Client: The target is H/ACA ribonucleoprotein complex subunit 2.

Target sequence: MTKVKKESKSPERTYQELLVNLNPVAQPLASRKLSKKLYKCIKKGVKQKQIRRGVKEVQKFINKGEQGIVVLAGDTLPIEVYCHLPVMCEDHKLPYIYVPSKVDLGAAAGSKRPTCVIMVKAHMDYQEAYDECLEEVQAHPLPL

Starting minibinder: SRLRREYLRALKELFSEVAELRREFERLKREAGLDDEEDPEAVANSPAAQEYARKMLAAAERAARRSPSPEYARILVEIVQVIARHFLEVLAQ

Structure prediction before any mutation:
Amino acid sequence: MTKVKKESKSPERTYQELLVNLNPVAQPLASRKLSKKLYKCIKKGVKQKQIRRGVKEVQKFINKGEQGIVVLAGDTLPIEVYCHLPVMCEDHKLPYIYVPSKVDLGAAAGSKRPTCVIMVKAHMDYQEAYDECLEEVQAHPLPL
Amino acid sequence: SRLRREYLRALKELFSEVAELRREFERLKREAGLDDEEDPEAVANSPAAQEYARKMLAAAERAARRSPSPEYARILVEIVQVIARHFLEVLAQ
């Protein structure tokens, strides 16, 4: 019996499936379109060595005063590992947003492992992409 | 906005409580001699785990009372429920 391979999927349906696993803390949540823009910006940031990855590293550099966009994965468990980061971002006036999938966030950073948080910094080589993401994150509707 | 800042303050207090409850669980587990226990269900069904679950429920109730709105109260309760469920599932593995 030949193994049946999964057919290609509509991106919108895949996005909706990711929403099933969201934690209630994942506010504000990036749309599918903004998520894709953030992933592209992160990929470019990796190439220019302008990202911070993981709770400890992101926390360290926020406390050192670094600027950037903080992108969190809204399906990460346990929640308590990273739940202080939105509060830190608000205190440091850093833009932050959730994307729905830690797997996709990790993939954007070139990792086969899921990644719960990435901070991407501006760089001249991708400044336009970064500025577009920043503008959309800052303009994102307030939850509740 | 003011409601969001009040929510984030309540969330910070909640996570401080949750961290304390996790430390208390680890202490009770150690005092019961369960750090070396190889049966995960024995740990998950232990008095320490039952006390953690009970105190997490109480924390959810306090979070709801501290919440700036009914919608935020529901979100805070859901957050605690997700944390507690996941922790107990991990213990049972």
């Amino acid at each position: 019996m030949t193994k049946v391979k999964k057919e290609s999927k509509s991106p919108e349906r895949t996005y909706q499936e990711l929403l099933v696993n969201l934690n209630p803390v994942a506010q504000p949540l990036a749309s599918r379109k903004l998520s894709k823009k953030l992933y592209k910006c992160i990929k470019k940031g990796v190439k220019q060595k302008q990202i911070r990855r993981g709770v400890k590293e992101v926390q360290k550099f926020i406390n050192k005063g670094e600027q950037g966009i903080v992108v969190l994965a809204g399906d990460t468990l346990p929640i308590e590992v990273y739940c202080h980061l939105p509060v830190m971002c608000e205190d440091h006036k850093l833009p932050y947003i959730y994307v729905p999938s830690k797997v996709d966030l990790g993939a954007a950073a070139g990792s086969k492992r899921p990644t719960c948080v990435i901070m991407v910094k501006a760089h001249m080589d991708y400044q336009e992409a970064y500025d577009e993401c920043l503008e959309e994150v800052q303009a994102h509707p307030l939850p509740l | 906005s003011r409601l969001r800042r009040e929510y984030l303050r309540a969330l910070k207090e909640l996570f401080s409580e949750v961290a304390e409850l996790r430390r208390e669980f680890e202490r009770l587990k150690r005092e019961a001699g369960l750090d070396d226990e190889e049966d995960p269900e024995a740990v998950a069904n232990s008095p320490a785990a039952q006390e953690y679950a009970r105190k997490m429920l109480a924390a959810a109730e306090r979070a709801a009372r501290r919440s700036p709105s009914p919608e935020y109260a529901r979100i805070l309760v859901e957050i605690v429920q997700v944390i507690a469920r996941h922790f107990l599932e991990v213990l049972a593995q």

Consultant: All structures and binding changes here are computed predictions, not measurements.

Client: Does the L11F, F15Y mutant retain less affinity than our template, the starting design?

Consultant: Yes, it is predicted to retain less. In the binder's first helix, L11 grazes target V25, and F15 rests against target I79 and C83. The mutant has no reliable pose, but the larger side chains may crowd this patch.

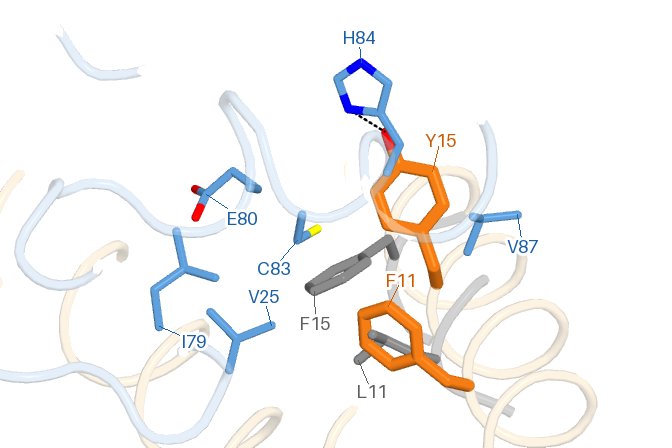
F15Y and L11F, with old side chains gray, new ones orange, and target residues, including V25, I79 and C83, blue. In every panel, a dashed line is a polar contact in that particular model; the text goes by what most predictions agree on, which may be fewer bonds.

Client: Is L11I with I75W deleterious to binding?

Consultant: Yes, deleterious in the prediction. Binder I75, in helix 4, touches target L144. Tryptophan may be too bulky there, but the mutant cannot be placed confidently, and L11I may contribute.

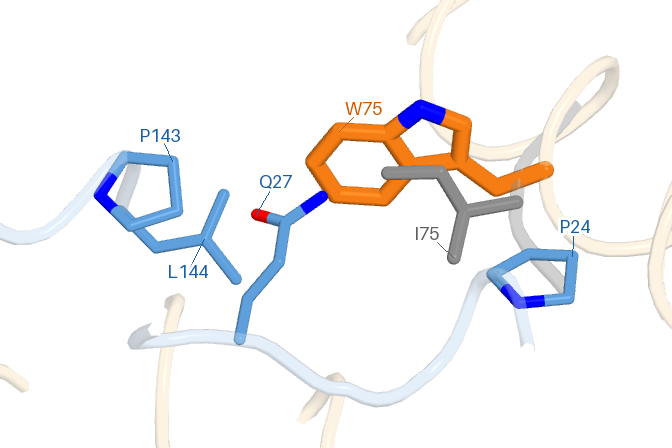
I75W beside target P24, Q27 and L144.

Client: What is the expected effect of L8K with H86Y?

Consultant: They are expected to diminish binding. Binder L8 meets target V87 and E90, while binder H86 meets target L77 and P78. The new pose is uncertain; either edit could disturb this largely nonpolar packing.

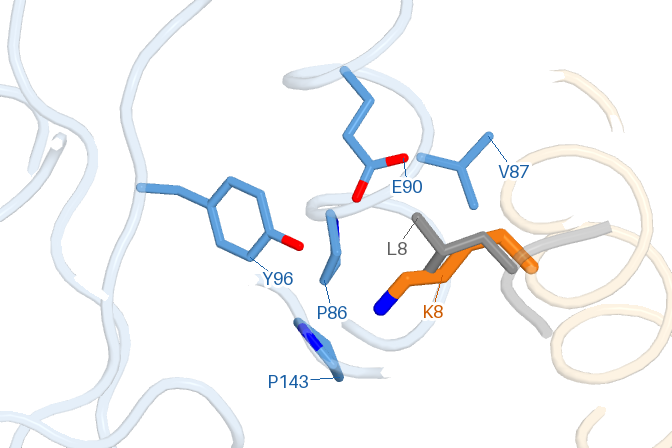
L8K near target P86, V87 and E90.

Client: Is R4K with E71D beneficial, detrimental or neutral?

Consultant: Neutral, as modelled. Lysine keeps binder R4's salt bridge to target E90 and touches L142, but loses hydrogen bonds to target Y96 and the Q27 backbone. The shorter binder D71 scarcely reaches target L144. The template stays.

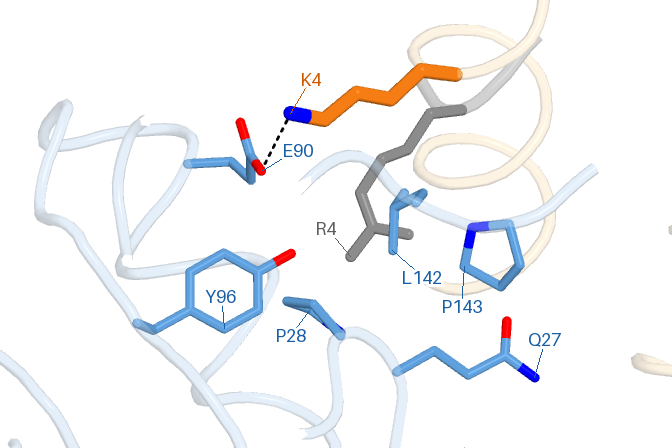
R4K among target Q27, E90 and Y96.

Client: Does the L8K, K12E mutant retain less affinity?

Consultant: Yes, it is predicted to retain less, and its pose is uncertain. Binder K12 only brushes target V87. Both mutants carrying L8K fare worse, suggesting that a charge suits the leucine's site poorly, though neither isolates it.

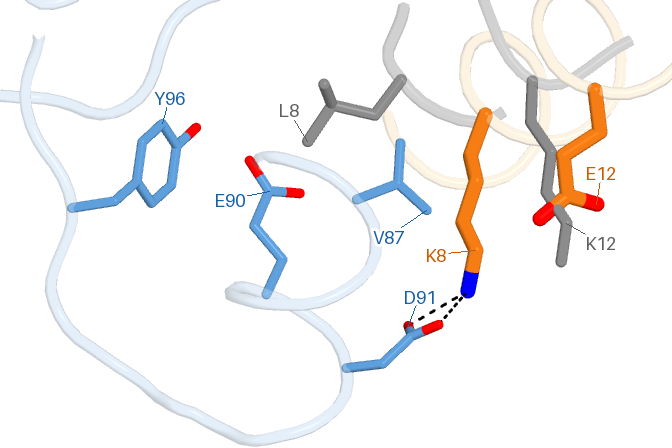
L8K and K12E near target V87, E90 and D91.

Client: Is I79A with I83N deleterious?

Consultant: No, it is predicted to be highly advantageous, and this mutant becomes the template. In helix 4, binder I79 leans on target P24 and V25, which alanine only skims. Binder I83 touches target I79; asparagine keeps that contact, adds target P78, and hydrogen-bonds to target E80 and the I79 backbone. Binder L11 also settles against target V25 and C83, and binder A19 against E80, although binder V82 leaves target I79. Less bulk and new hydrogen bonds plausibly improve the fit, but their shares cannot be separated.

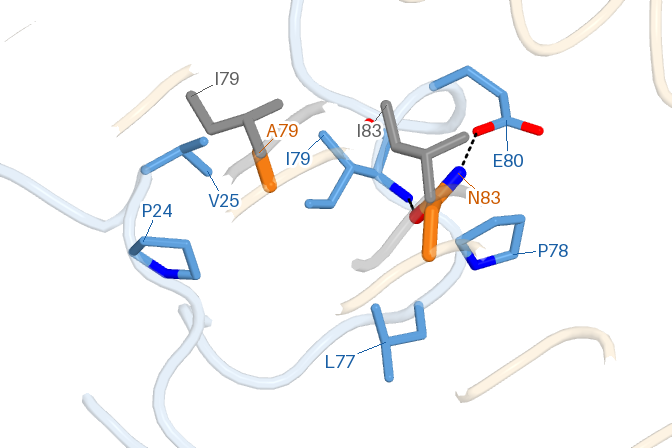
I83N and I79A with target P24, V25, I79 and E80.

Client: What should I expect from L11K with N83D?

Consultant: They are expected to diminish binding greatly. Binder K11 still contacts target V25 and C83, but brings charge to a nonpolar patch. Binder D83 keeps the backbone hydrogen bond, yet faces the like charge of target E80. Both mismatches probably hurt, and binder R4 also loses its hydrogen bonds to target Q27 and Y96.

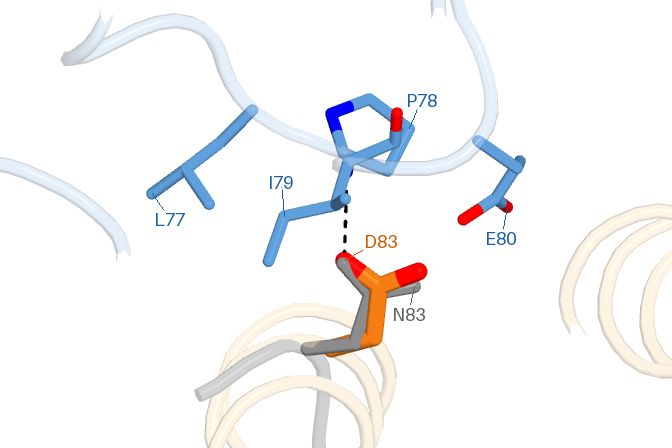
N83D beside target P78, I79 and E80.

Client: Choose a label for R4V with I75T: beneficial, detrimental or neutral.

Consultant: Neutral, by prediction. Valine gives up binder R4's polar contacts, keeping only target L142, while binder R5 comes against target E90. Binder T75, like this template's isoleucine, rests on target P24 and V25. The arginine's network appears dispensable here.

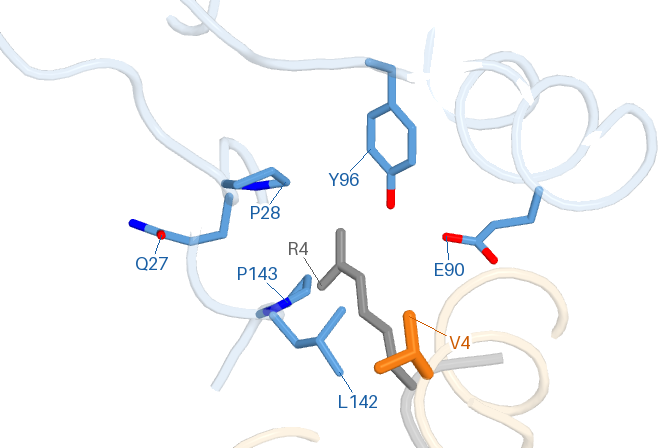
R4V among target E90, Y96 and L142.

Client: Does the A19L, E71A mutant retain less affinity?

Consultant: No, its predicted affinity is about the same. Binder position 19 still touches target E80, and position 71 target L144, so neither contact seems to demand a particular side chain.

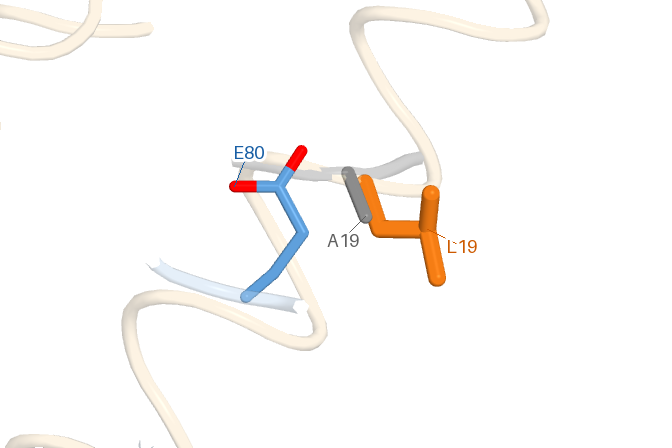
A19L beside target E80.

Client: Is A19N with A79W deleterious?

Consultant: Yes, it is predicted to be severely deleterious, with no dependable pose. Binder A79 lies just off target P24, V25 and I79, where tryptophan probably cannot fit. A19N, beside target E80, may also contribute.

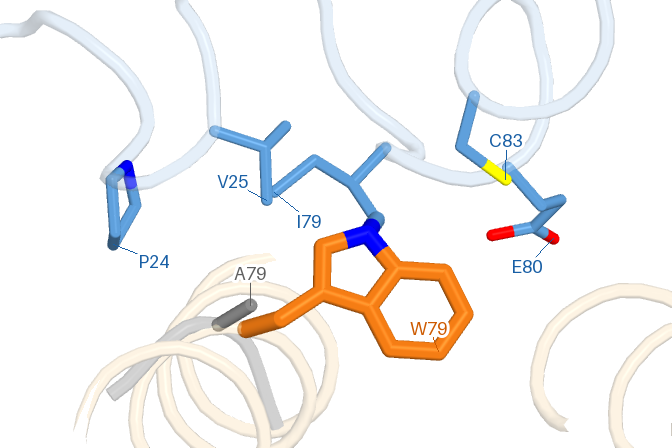
A79W among target P24, V25 and I79.

Client: Briefly, what is the expected effect of K12V with D36P?

Consultant: Essentially no effect is expected. Binder K12 touches target H84, and valine adds target C83. Binder position 36, in a loop, makes no lasting target contact either way. Neither edit is kept.

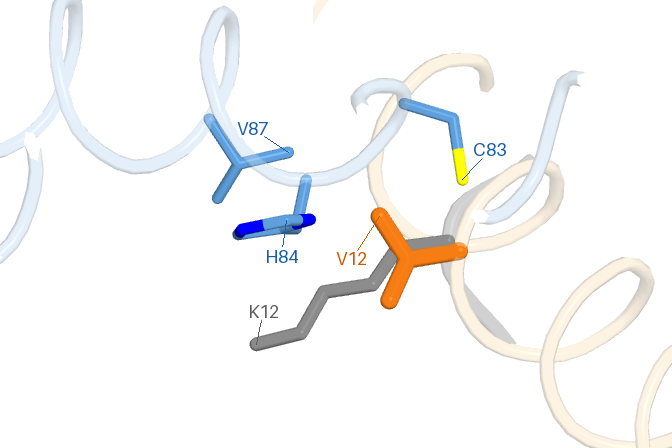
K12V near target C83, H84 and V87.

Client: Which label fits K12V with A60G: beneficial, detrimental or neutral?

Consultant: Beneficial, as predicted, and both edits enter the template. Valine touches target H84 as lysine does, binder position 60 in helix 3 has no steady target contact, and binder A19 loses target E80. These contacts do not explain the gain. Since K12V is neutral alongside D36P, valine alone cannot be credited.

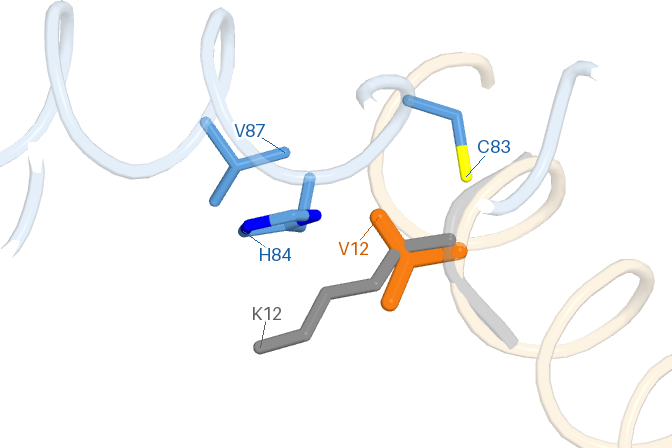
K12V beside target C83, H84 and V87.

Client: Does the R22K, A48E mutant retain less affinity than this template?

Consultant: No, it is computed to retain about the same. Neither original binder residue holds the target steadily. Afterwards, binder K22 merely grazes target E80, and E48 in helix 3 remains uninvolved.

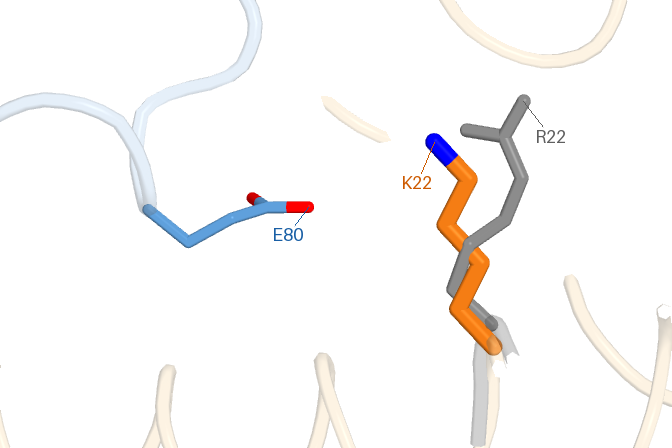
R22K near target E80.

Client: Is I75V with A79Y deleterious?

Consultant: Yes, strongly so in the prediction. Both binder positions face target P24 and V25. The mutant has no trustworthy pose, but the result echoes the A79W mutant and suggests little room at binder position 79. A cost from shortening I75 remains possible.

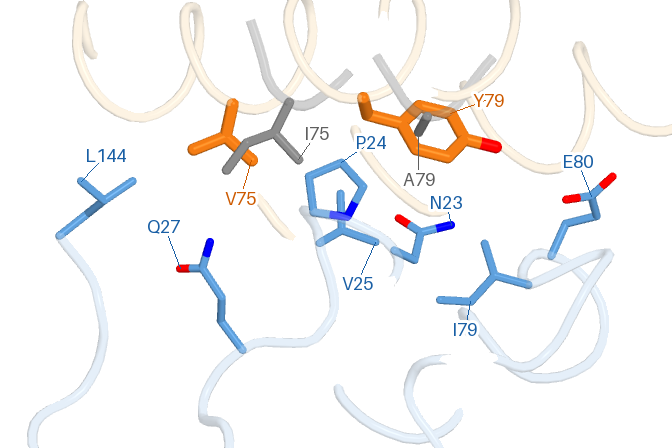
A79Y and I75V near target P24, V25 and I79.

Client: What effect is expected from R4L with F15V?

Consultant: They are expected to diminish binding greatly. Leucine loses binder R4's salt bridge and hydrogen bonds. Binder V15 still meets target I79, E80 and C83, but offers less surface than phenylalanine. Because the R4V mutant tolerates losing the same polar contacts, the missing ring is the likelier cause.

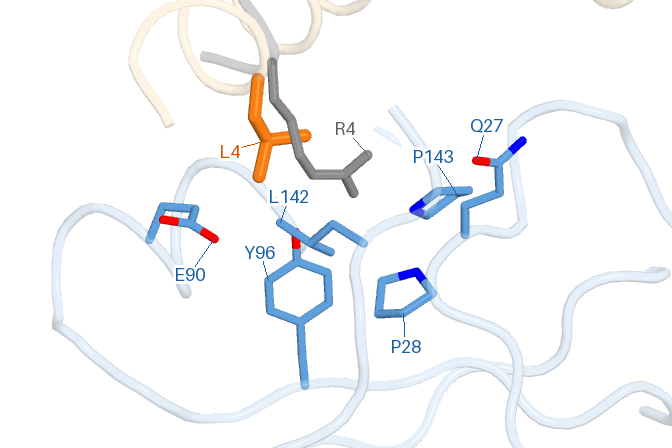
R4L among target Q27, E90 and Y96.

Client: Is R4K with E71N beneficial, detrimental or neutral?

Consultant: Neutral, as modelled. Binder K4 loses the bond to target Q27 but keeps E90, Y96 and L142. Binder N71 loosens against target L144, while binder L8 gains target E90. Both edited positions again look tolerant.

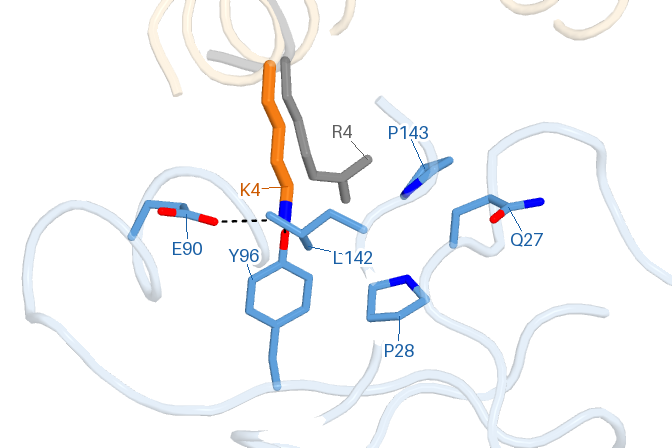
R4K beside target E90, Y96 and L142.

Client: Does the L11S, N83D mutant retain less affinity?

Consultant: Yes, it is predicted to retain less. The small, polar binder S11 loses target V25 and hardly reaches C83. Binder D83 again replaces a hydrogen bond to target E80 with a like charge. New salt bridges, from binder R9 to target D91 and binder R22 to target E80, apparently cannot compensate.

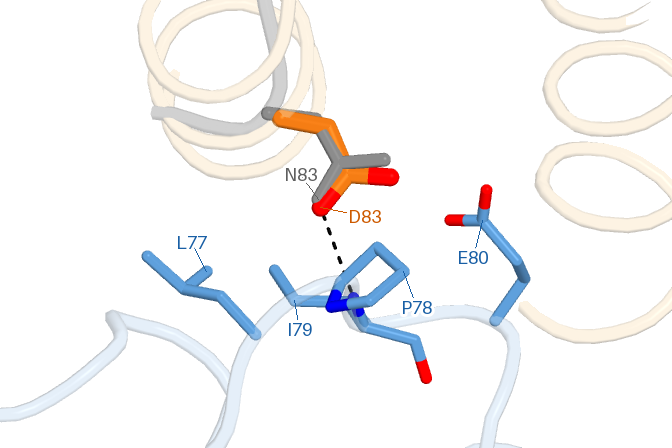
N83D with target P78, I79 and E80.

Client: Which design ranks best overall?

Consultant: The template carrying K12V, A60G, I79A and I83N, which is predicted to bind far better than the start and has a confidently modelled interface.

Its sequence: SRLRREYLRALVELFSEVAELRREFERLKREAGLDDEEDPEAVANSPAAQEYARKMLAAGERAARRSPSPEYARILVEAVQVNARHFLEVLAQ

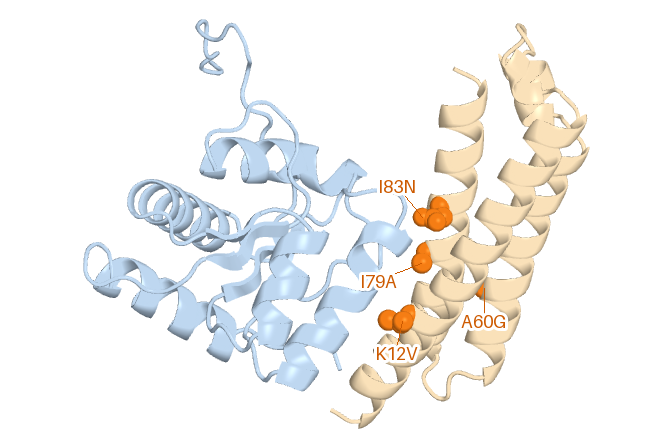
The final complex, with the target pale blue, the binder pale orange, and side chains that differ from the start as orange spheres.

Client: What does this target want from a binder?

Consultant: The predictions favor close nonpolar packing from helices 1 and 4, with a few matched polar contacts. Because the edits come in pairs, preferences at single positions are inferences.

On helix 1, they favor leucine at 8 near target P86, leucine at 11 against target V25 and C83, and phenylalanine at 15 over target I79, E80 and C83. Binder V12, favored together with G60, touches target H84. Binder R4 and R5 pair with the target's acidic E90 and D91 patch, though position 4 tolerates lysine or valine.

On helix 4, they favor a small residue at 79 together with asparagine at 83, whose neutral amide can bond to both target E80 and the I79 backbone. Binder I75, E78, V82 and H86 cover target P24, V25 and L77, while binder Y72 and the permissive position 71 meet target L144.

The predictions argue against large aromatics at binder positions 75 and 79, lysine at 8, replacing L11 or F15, and a negative charge at 83 facing target E80.